# Side-chain replacements in a nanobody designed against ketosteroid isomerase

Target, ketosteroid isomerase: MIDNATRLIMGDNTDRVADLYAEPTYVLHPLQPDIPPLITHDDFRRHGAALLERMGRPDSHRAVDIVVHATIDPELVVTEFRYETTLNGVIMVTPCVWVTRVREGRVVEARDYNGEPRPSGPTPGTR

Starting nanobody (VHH), numbered sequentially along the chain: QVQLVESGGGSVQAGGSLRLSCAASGRTSSILVMAWFRQAPGKERENVAVIIWESGSTYYAESVKGRFTISRDNAKNTVYLQMNSLKPEDTAVYYCAAIARVDSSSYSFRTEHYWGQGTQVTVSS

In silico complex, binder last:
Amino acid sequence: MIDNATRLIMGDNTDRVADLYAEPTYVLHPLQPDIPPLITHDDFRRHGAALLERMGRPDSHRAVDIVVHATIDPELVVTEFRYETTLNGVIMVTPCVWVTRVREGRVVEARDYNGEPRPSGPTPGTR
Amino acid sequence: QVQLVESGGGSVQAGGSLRLSCAASGRTSSILVMAWFRQAPGKERENVAVIIWESGSTYYAESVKGRFTISRDNAKNTVYLQMNSLKPEDTAVYYCAAIARVDSSSYSFRTEHYWGQGTQVTVSS
Repeated sequence: MIDNATRLIMGDNTDRVADLYAEPTYVLHPLQPDIPPLITHDDFRRHGAALLERMGRPDSHRAVDIVVHATIDPELVVTEFRYETTLNGVIMVTPCVWVTRVREGRVVEARDYNGEPRPSGPTPGTR
Repeated sequence: QVQLVESGGGSVQAGGSLRLSCAASGRTSSILVMAWFRQAPGKERENVAVIIWESGSTYYAESVKGRFTISRDNAKNTVYLQMNSLKPEDTAVYYCAAIARVDSSSYSFRTEHYWGQGTQVTVSS
């Protein structure tokens, strides 16, 4: 799921939106309030295209360090990961936590907490 | 729980207009999104229009943009679809859909999807 969502951003997997998301679905970006709720498959295609252009069409954009947490609710999954985005030798890292409800193999609701992108490199006193 | 009842469907000649209504009842304060979908014979159900309840923001399928308008009546828990300049390819069963919170918390973690029974729209050439 996370890898396929990342491939959608890179513009290569538009047919996979229907495999990944129900229609309607309800996907929020709580840390990015300017992004409206994504509800239809076309919303995801437009969002992915706009994001790719805003990032400047990076050399790579991928999810790394993926950890999946099952919850007591069998439909609800929490996924921790980081986006790694490379453009012209500059690496930016974005920490992410997605809270995702899946029914019949497709996302019916989610909250995508995408943090602030930061340059790759050691930060004193942090992991 | 939310119940949805569509009305306003019918037959019209190409170039004509119809207005669909979707009345919501039950836990209507929990509604987050209302939408119209349609399904033509032999085709998959497709989105037509969406309204985000809190903000009033609207979105349209490209095939209907400029011809259809989704709106709401704040007092009646009702959404409308004004369909102008109708074409034979608009012939379909039109469904109202809602996404609503299940919990009463201000930060919803779970939603449910509700559908009406549909109303037929037929556009003859």

All structures and effects on binding described here come from computation, not from measurement.

## 1. F109V

With F109V, the predicted affinity of the binder for the target stays about where it was. In the starting design, Phe109 of the binder's CDR3 only grazes target Arg101, Glu109 and Arg111. The smaller valine rests against target Tyr26 instead. Exchanging marginal contacts for modest hydrophobic packing appears to be an even trade. The starting design remains the parent, the best design so far and the one on which the next mutant is built.

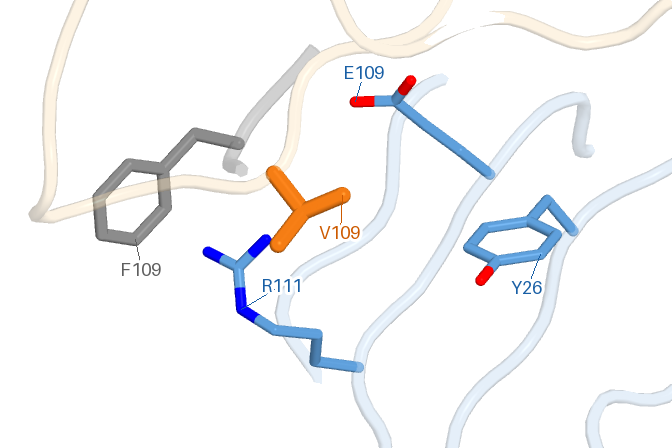
F109V near target Tyr26, Glu109 and Arg111, with the old side chain in gray, the new one in orange and target residues in blue. Each close-up shows one of several predicted models, with close polar atoms joined by dashes; a bond that most other predictions lack is treated as absent in the text.

## 2. V33L

V33L is predicted to destabilize the complex with the target severely. Val33, in CDR1 of the parent, sits against target Tyr26 and Ile39, whereas the mutant cannot be placed reliably on the target. Leucine is also hydrophobic, but it is longer and branches farther from the backbone, which suggests that this contact depends on size and shape. Val33 is retained.

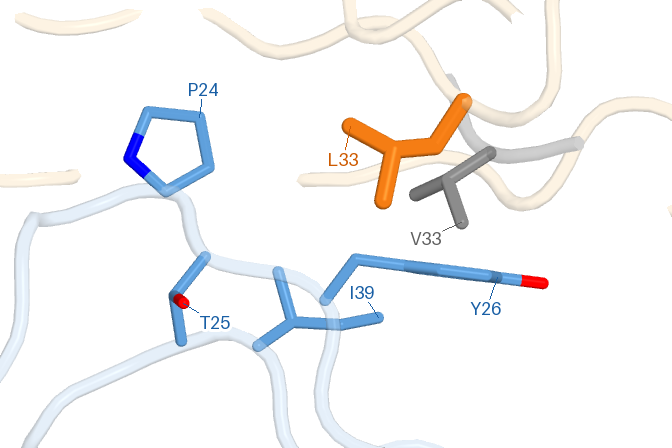
V33L with target Pro24, Thr25, Tyr26 and Ile39.

## 3. T111R

Following T111R, the binder is expected to bind the target far more weakly. The parent's Thr111, in CDR3, forms backbone and side-chain hydrogen bonds with target Glu109. Arginine could in principle pair with that glutamate, yet no dependable binding geometry emerges. Its long side chain probably cannot reproduce the close hydrogen bond of the threonine hydroxyl, and the replacement is discarded.

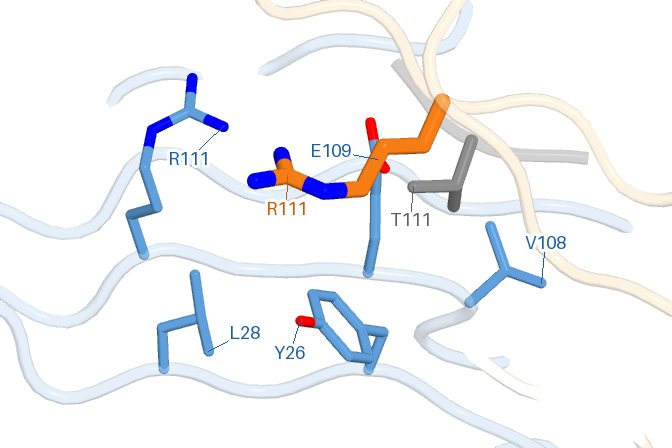
T111R with target Tyr26, Leu28, Val108, Glu109 and Arg111.

## 4. T111A

Relative to the parent, T111A makes the modelled interaction with the target much weaker. Alanine has no hydroxyl to offer target Glu109, and the bound arrangement is again uncertain. Because a small neutral residue fails as a large charged one does, bulk or charge alone cannot explain both results. The simplest inference is that threonine's own hydrogen bonding matters, and the binder keeps Thr111.

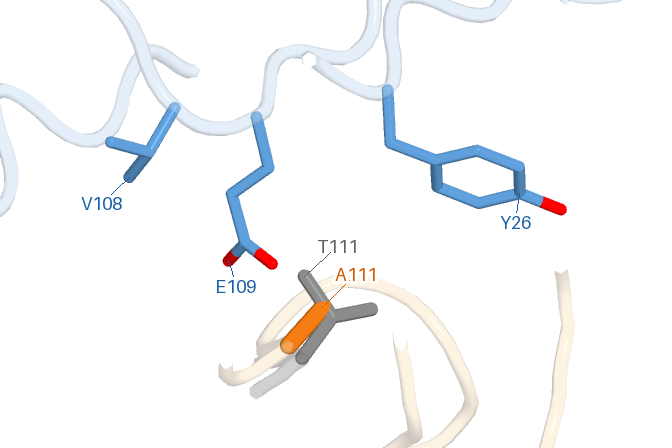
T111A with target Tyr26, Val108 and Glu109.

## 5. V33E

Predicted binding to the target under V33E is greatly impaired. The nonpolar contact of binder Val33 with target Tyr26 and Ile39 gives way to a poorly defined complex. Glutamate is longer than valine, and its carboxylate would probably have to shed water beside residues that offer no compensating charge. The parent is unchanged.

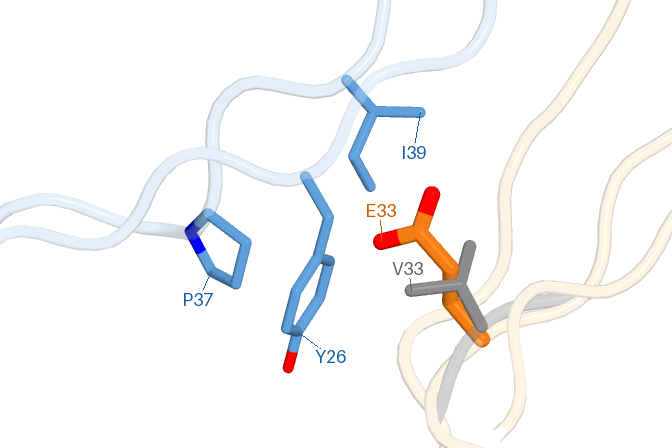
V33E laid onto the parent's pose, with target Tyr26, Pro37 and Ile39.

## 6. I52H

Once I52H is introduced, the computed interaction between the binder and the target strengthens. Ile52, in the binder's CDR2, contacts target Pro37; histidine keeps that contact and also reaches target Ile39. Nearby, binder Tyr59 gains packing against target Thr40 and Asp42 and a hydrogen bond to Asp42.

The flat imidazole ring may fit this target loop better than a branched aliphatic chain, although its direct contribution cannot be separated from that of the new Tyr59 contacts. This mutant becomes the parent.

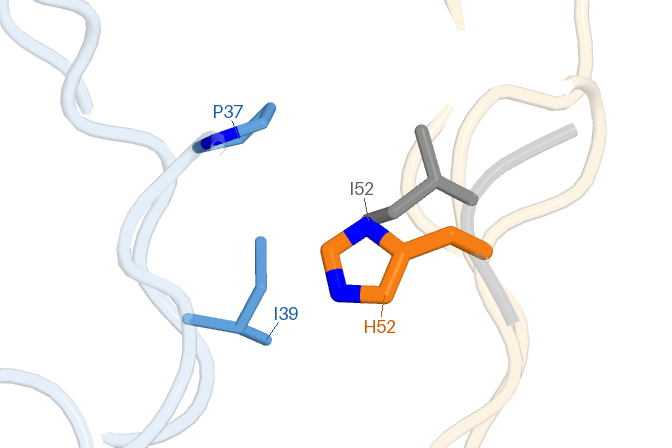
I52H with target Pro37 and Ile39.

## 7. Y59W

With Y59W, the predicted affinity for the target falls. In the parent, Tyr59 of CDR2 lies against target Thr40, Asp42 and Arg46 and hydrogen-bonds to Asp42. Tryptophan still touches Thr40 and Asp42 but loses both the hydrogen bond and the Arg46 contact.

Other contacts change too. Binder Asn47 moves from target Thr40 to Glu23, binder Ile99 parts from target Ile39, and binder Trp115 parts from target Pro24. The larger ring may therefore shift how the whole nanobody sits. Tyr59 stays.

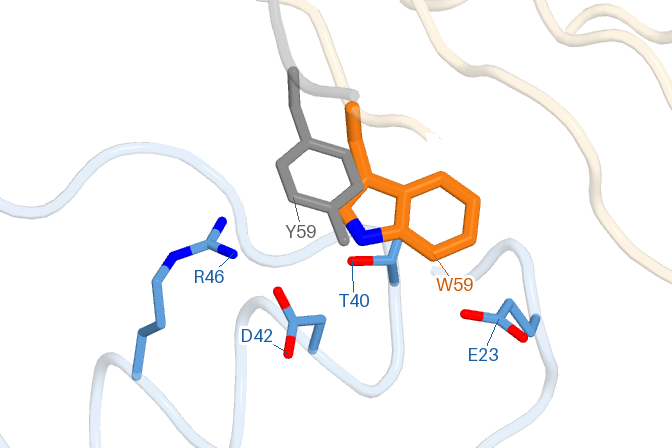
Y59W with target Glu23, Thr40, Asp42 and Arg46.

## 8. V33Y

The computed outcome of V33Y is a strongly destabilized complex. Where binder Val33 fits against target Tyr26 and Ile39, tyrosine yields no trustworthy arrangement of the two proteins. Leucine, glutamate and tyrosine differ widely in chemistry, but all extend farther than valine and lack its β-branch. A tight space suited to a compact residue would account for all three, and valine is kept.

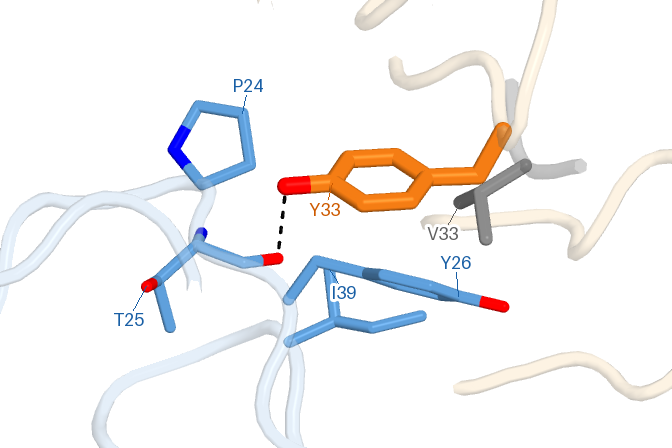
V33Y with target Pro24, Thr25, Tyr26 and Ile39.

## 9. E112F

Following E112F, the binder is predicted to bind the target much more weakly. Glu112, in the parent's CDR3, forms a salt bridge with target Arg103. Phenylalanine cannot supply that charge, and the mutant has no well-defined position on the target. The glutamate may also offset repulsion between binder Arg110 and the nearby target Arg101 and Arg103. The replacement is not carried forward.

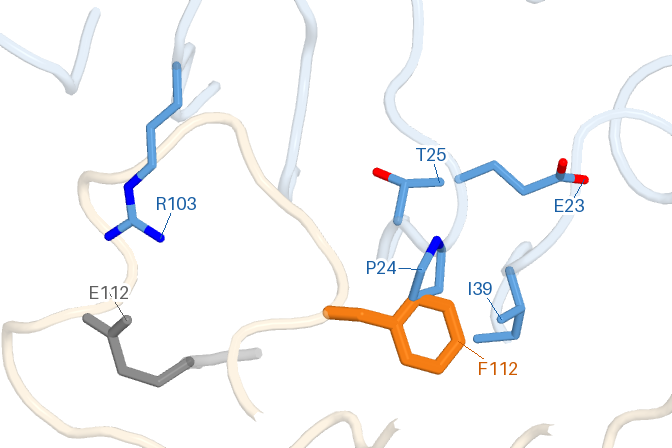
E112F laid onto the parent's pose, with target Glu23, Pro24, Thr25, Ile39 and Arg103.

## 10. L32F

Relative to the parent, L32F makes the predicted interaction far weaker. Leu32, in the binder's CDR1, leans on the ring of target Tyr26. Phenylalanine might seem a natural partner for that ring, but the modelled complex becomes unreliable. A rigid aromatic side chain may be unable to match the packing of leucine, which remains in place.

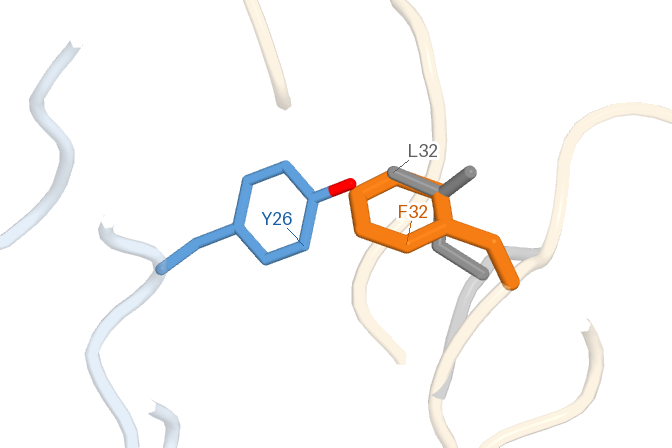
L32F with target Tyr26.

## 11. E112Y

Under E112Y, computed binding to the target is severely impaired. The charge that pairs binder Glu112 with target Arg103 is removed, and no convincing binding mode is found. Tyrosine adds a hydroxyl to the phenylalanine ring without rescuing the complex. This points to a need for the negative charge, although both replacements also add aromatic bulk, which could contribute. Glu112 is retained.

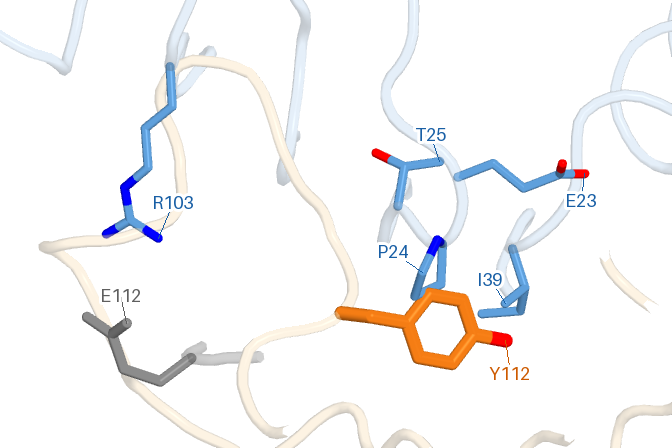
E112Y laid onto the parent's pose, with target Glu23, Pro24, Thr25, Ile39 and Arg103.

## 12. L32T

Once L32T is introduced, the modelled interaction with the target weakens sharply. The parent has Leu32 against target Tyr26, while the mutant's placement is too uncertain for contacts to be assigned. Threonine is shorter and more polar and probably covers the ring poorly. Together with L32F, this suggests a need for both the reach and the aliphatic shape of leucine, so the parent stands.

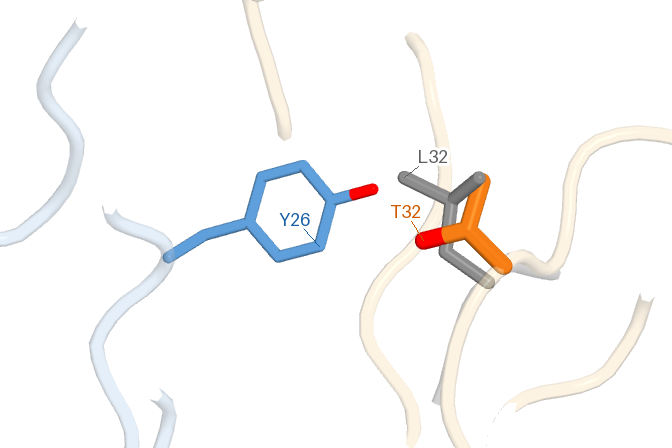
L32T with target Tyr26.

## 13. Y59R

With Y59R, the expected affinity for the target is essentially unchanged. Binder Tyr59 contacts target Thr40, Asp42 and Arg46, with a hydrogen bond to Asp42. Arginine exchanges these for a salt bridge with target Asp43, but also brings its positive charge close to target Arg46. The new attraction plausibly just balances the repulsion and the lost contacts. The replacement is not adopted.

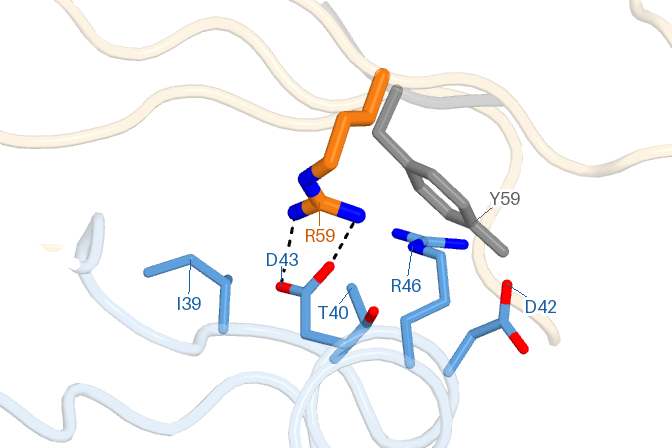
Y59R with target Ile39, Thr40, Asp42, Asp43 and Arg46.

## 14. H113T

H113T is predicted to stabilize the complex with the target. His113, in the binder's CDR3, touches target Pro24 and Val108, and threonine keeps only the contact with Pro24. No new contact accounts for the gain. A smaller, β-branched residue may sit more easily beside the proline or favor the bound shape of the loop. The mutant, carrying I52H+H113T, becomes the parent.

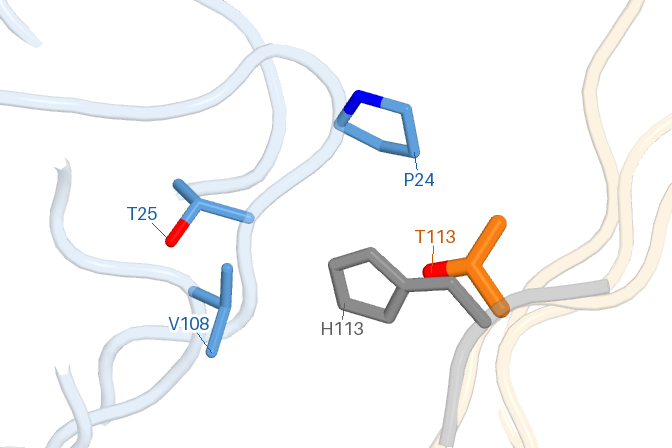
H113T with target Pro24, Thr25 and Val108.

## 15. Y107N

Following Y107N, the binder is expected to bind the target more strongly. Tyr107, in the binder's CDR3, only brushes target Arg111, and asparagine makes no consistent contact with the target, so direct contacts do not explain the result. Removing a bulky ring from the edge of the interface might let neighboring CDR3 residues settle more favorably. The replacement is kept.

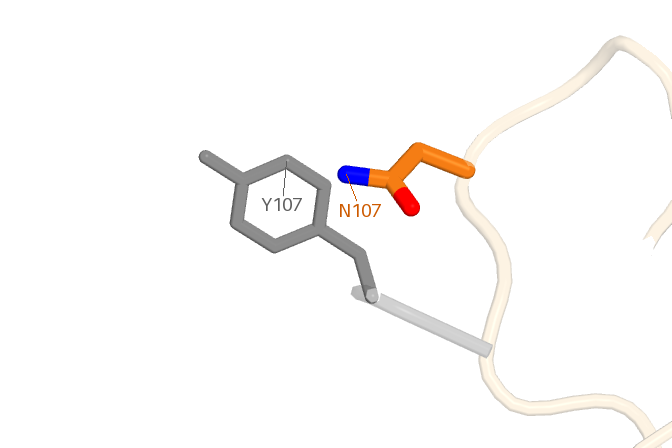
Y107N with the parent laid onto the mutant's pose and no target residue near enough to be drawn.

## Final design

The best design overall carries I52H+H113T+Y107N. It is predicted to bind far better than the starting nanobody, and its interface is modelled with confidence.

Final sequence: QVQLVESGGGSVQAGGSLRLSCAASGRTSSILVMAWFRQAPGKERENVAVIHWESGSTYYAESVKGRFTISRDNAKNTVYLQMNSLKPEDTAVYYCAAIARVDSSSNSFRTETYWGQGTQVTVSS

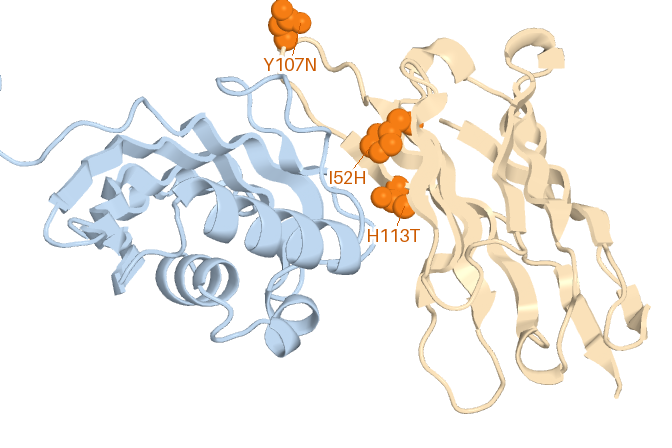
The whole final complex, with the target in pale blue, the binder in pale orange and the side chains that differ from the start as orange spheres.

Several unchanged binder residues have different contacts than at the start. Phe109 now lies against target Arg111 and forms a backbone hydrogen bond with it, Thr111 adds packing against target Tyr26, and Ile99 reaches target Ile39. Binder Tyr59 is no longer among the interface contacts, which suggests that its earlier hydrogen bond is dispensable.

## What the target wants from a binder

The predictions favor closely fitted packing over target Pro24, Tyr26, Pro37 and Ile39. On the binder, this means a medium-sized aliphatic leucine at position 32, a compact valine at 33, histidine rather than isoleucine at 52, and threonine rather than histidine at 113. Binder Ile99 and the framework residues Phe37, Asn47 and Trp115 also contact this region, but their side-chain preferences are untested.

They also favor specific polar partners in CDR3: binder Thr111 for hydrogen bonding to target Glu109, and an acidic binder Glu112 for the salt bridge to target Arg103. Other binder positions allow more freedom. Asparagine is preferred to tyrosine at 107, while valine at 109 and arginine at 59 are roughly neutral in the parents in which they are tested.

The binder replacements most strongly disfavored by the predictions are longer side chains at 33, phenylalanine or threonine at 32, arginine or alanine in place of the hydroxyl-bearing residue at 111, and aromatic residues in place of the acid at 112. Tryptophan at 59 carries a smaller predicted penalty and is also best avoided.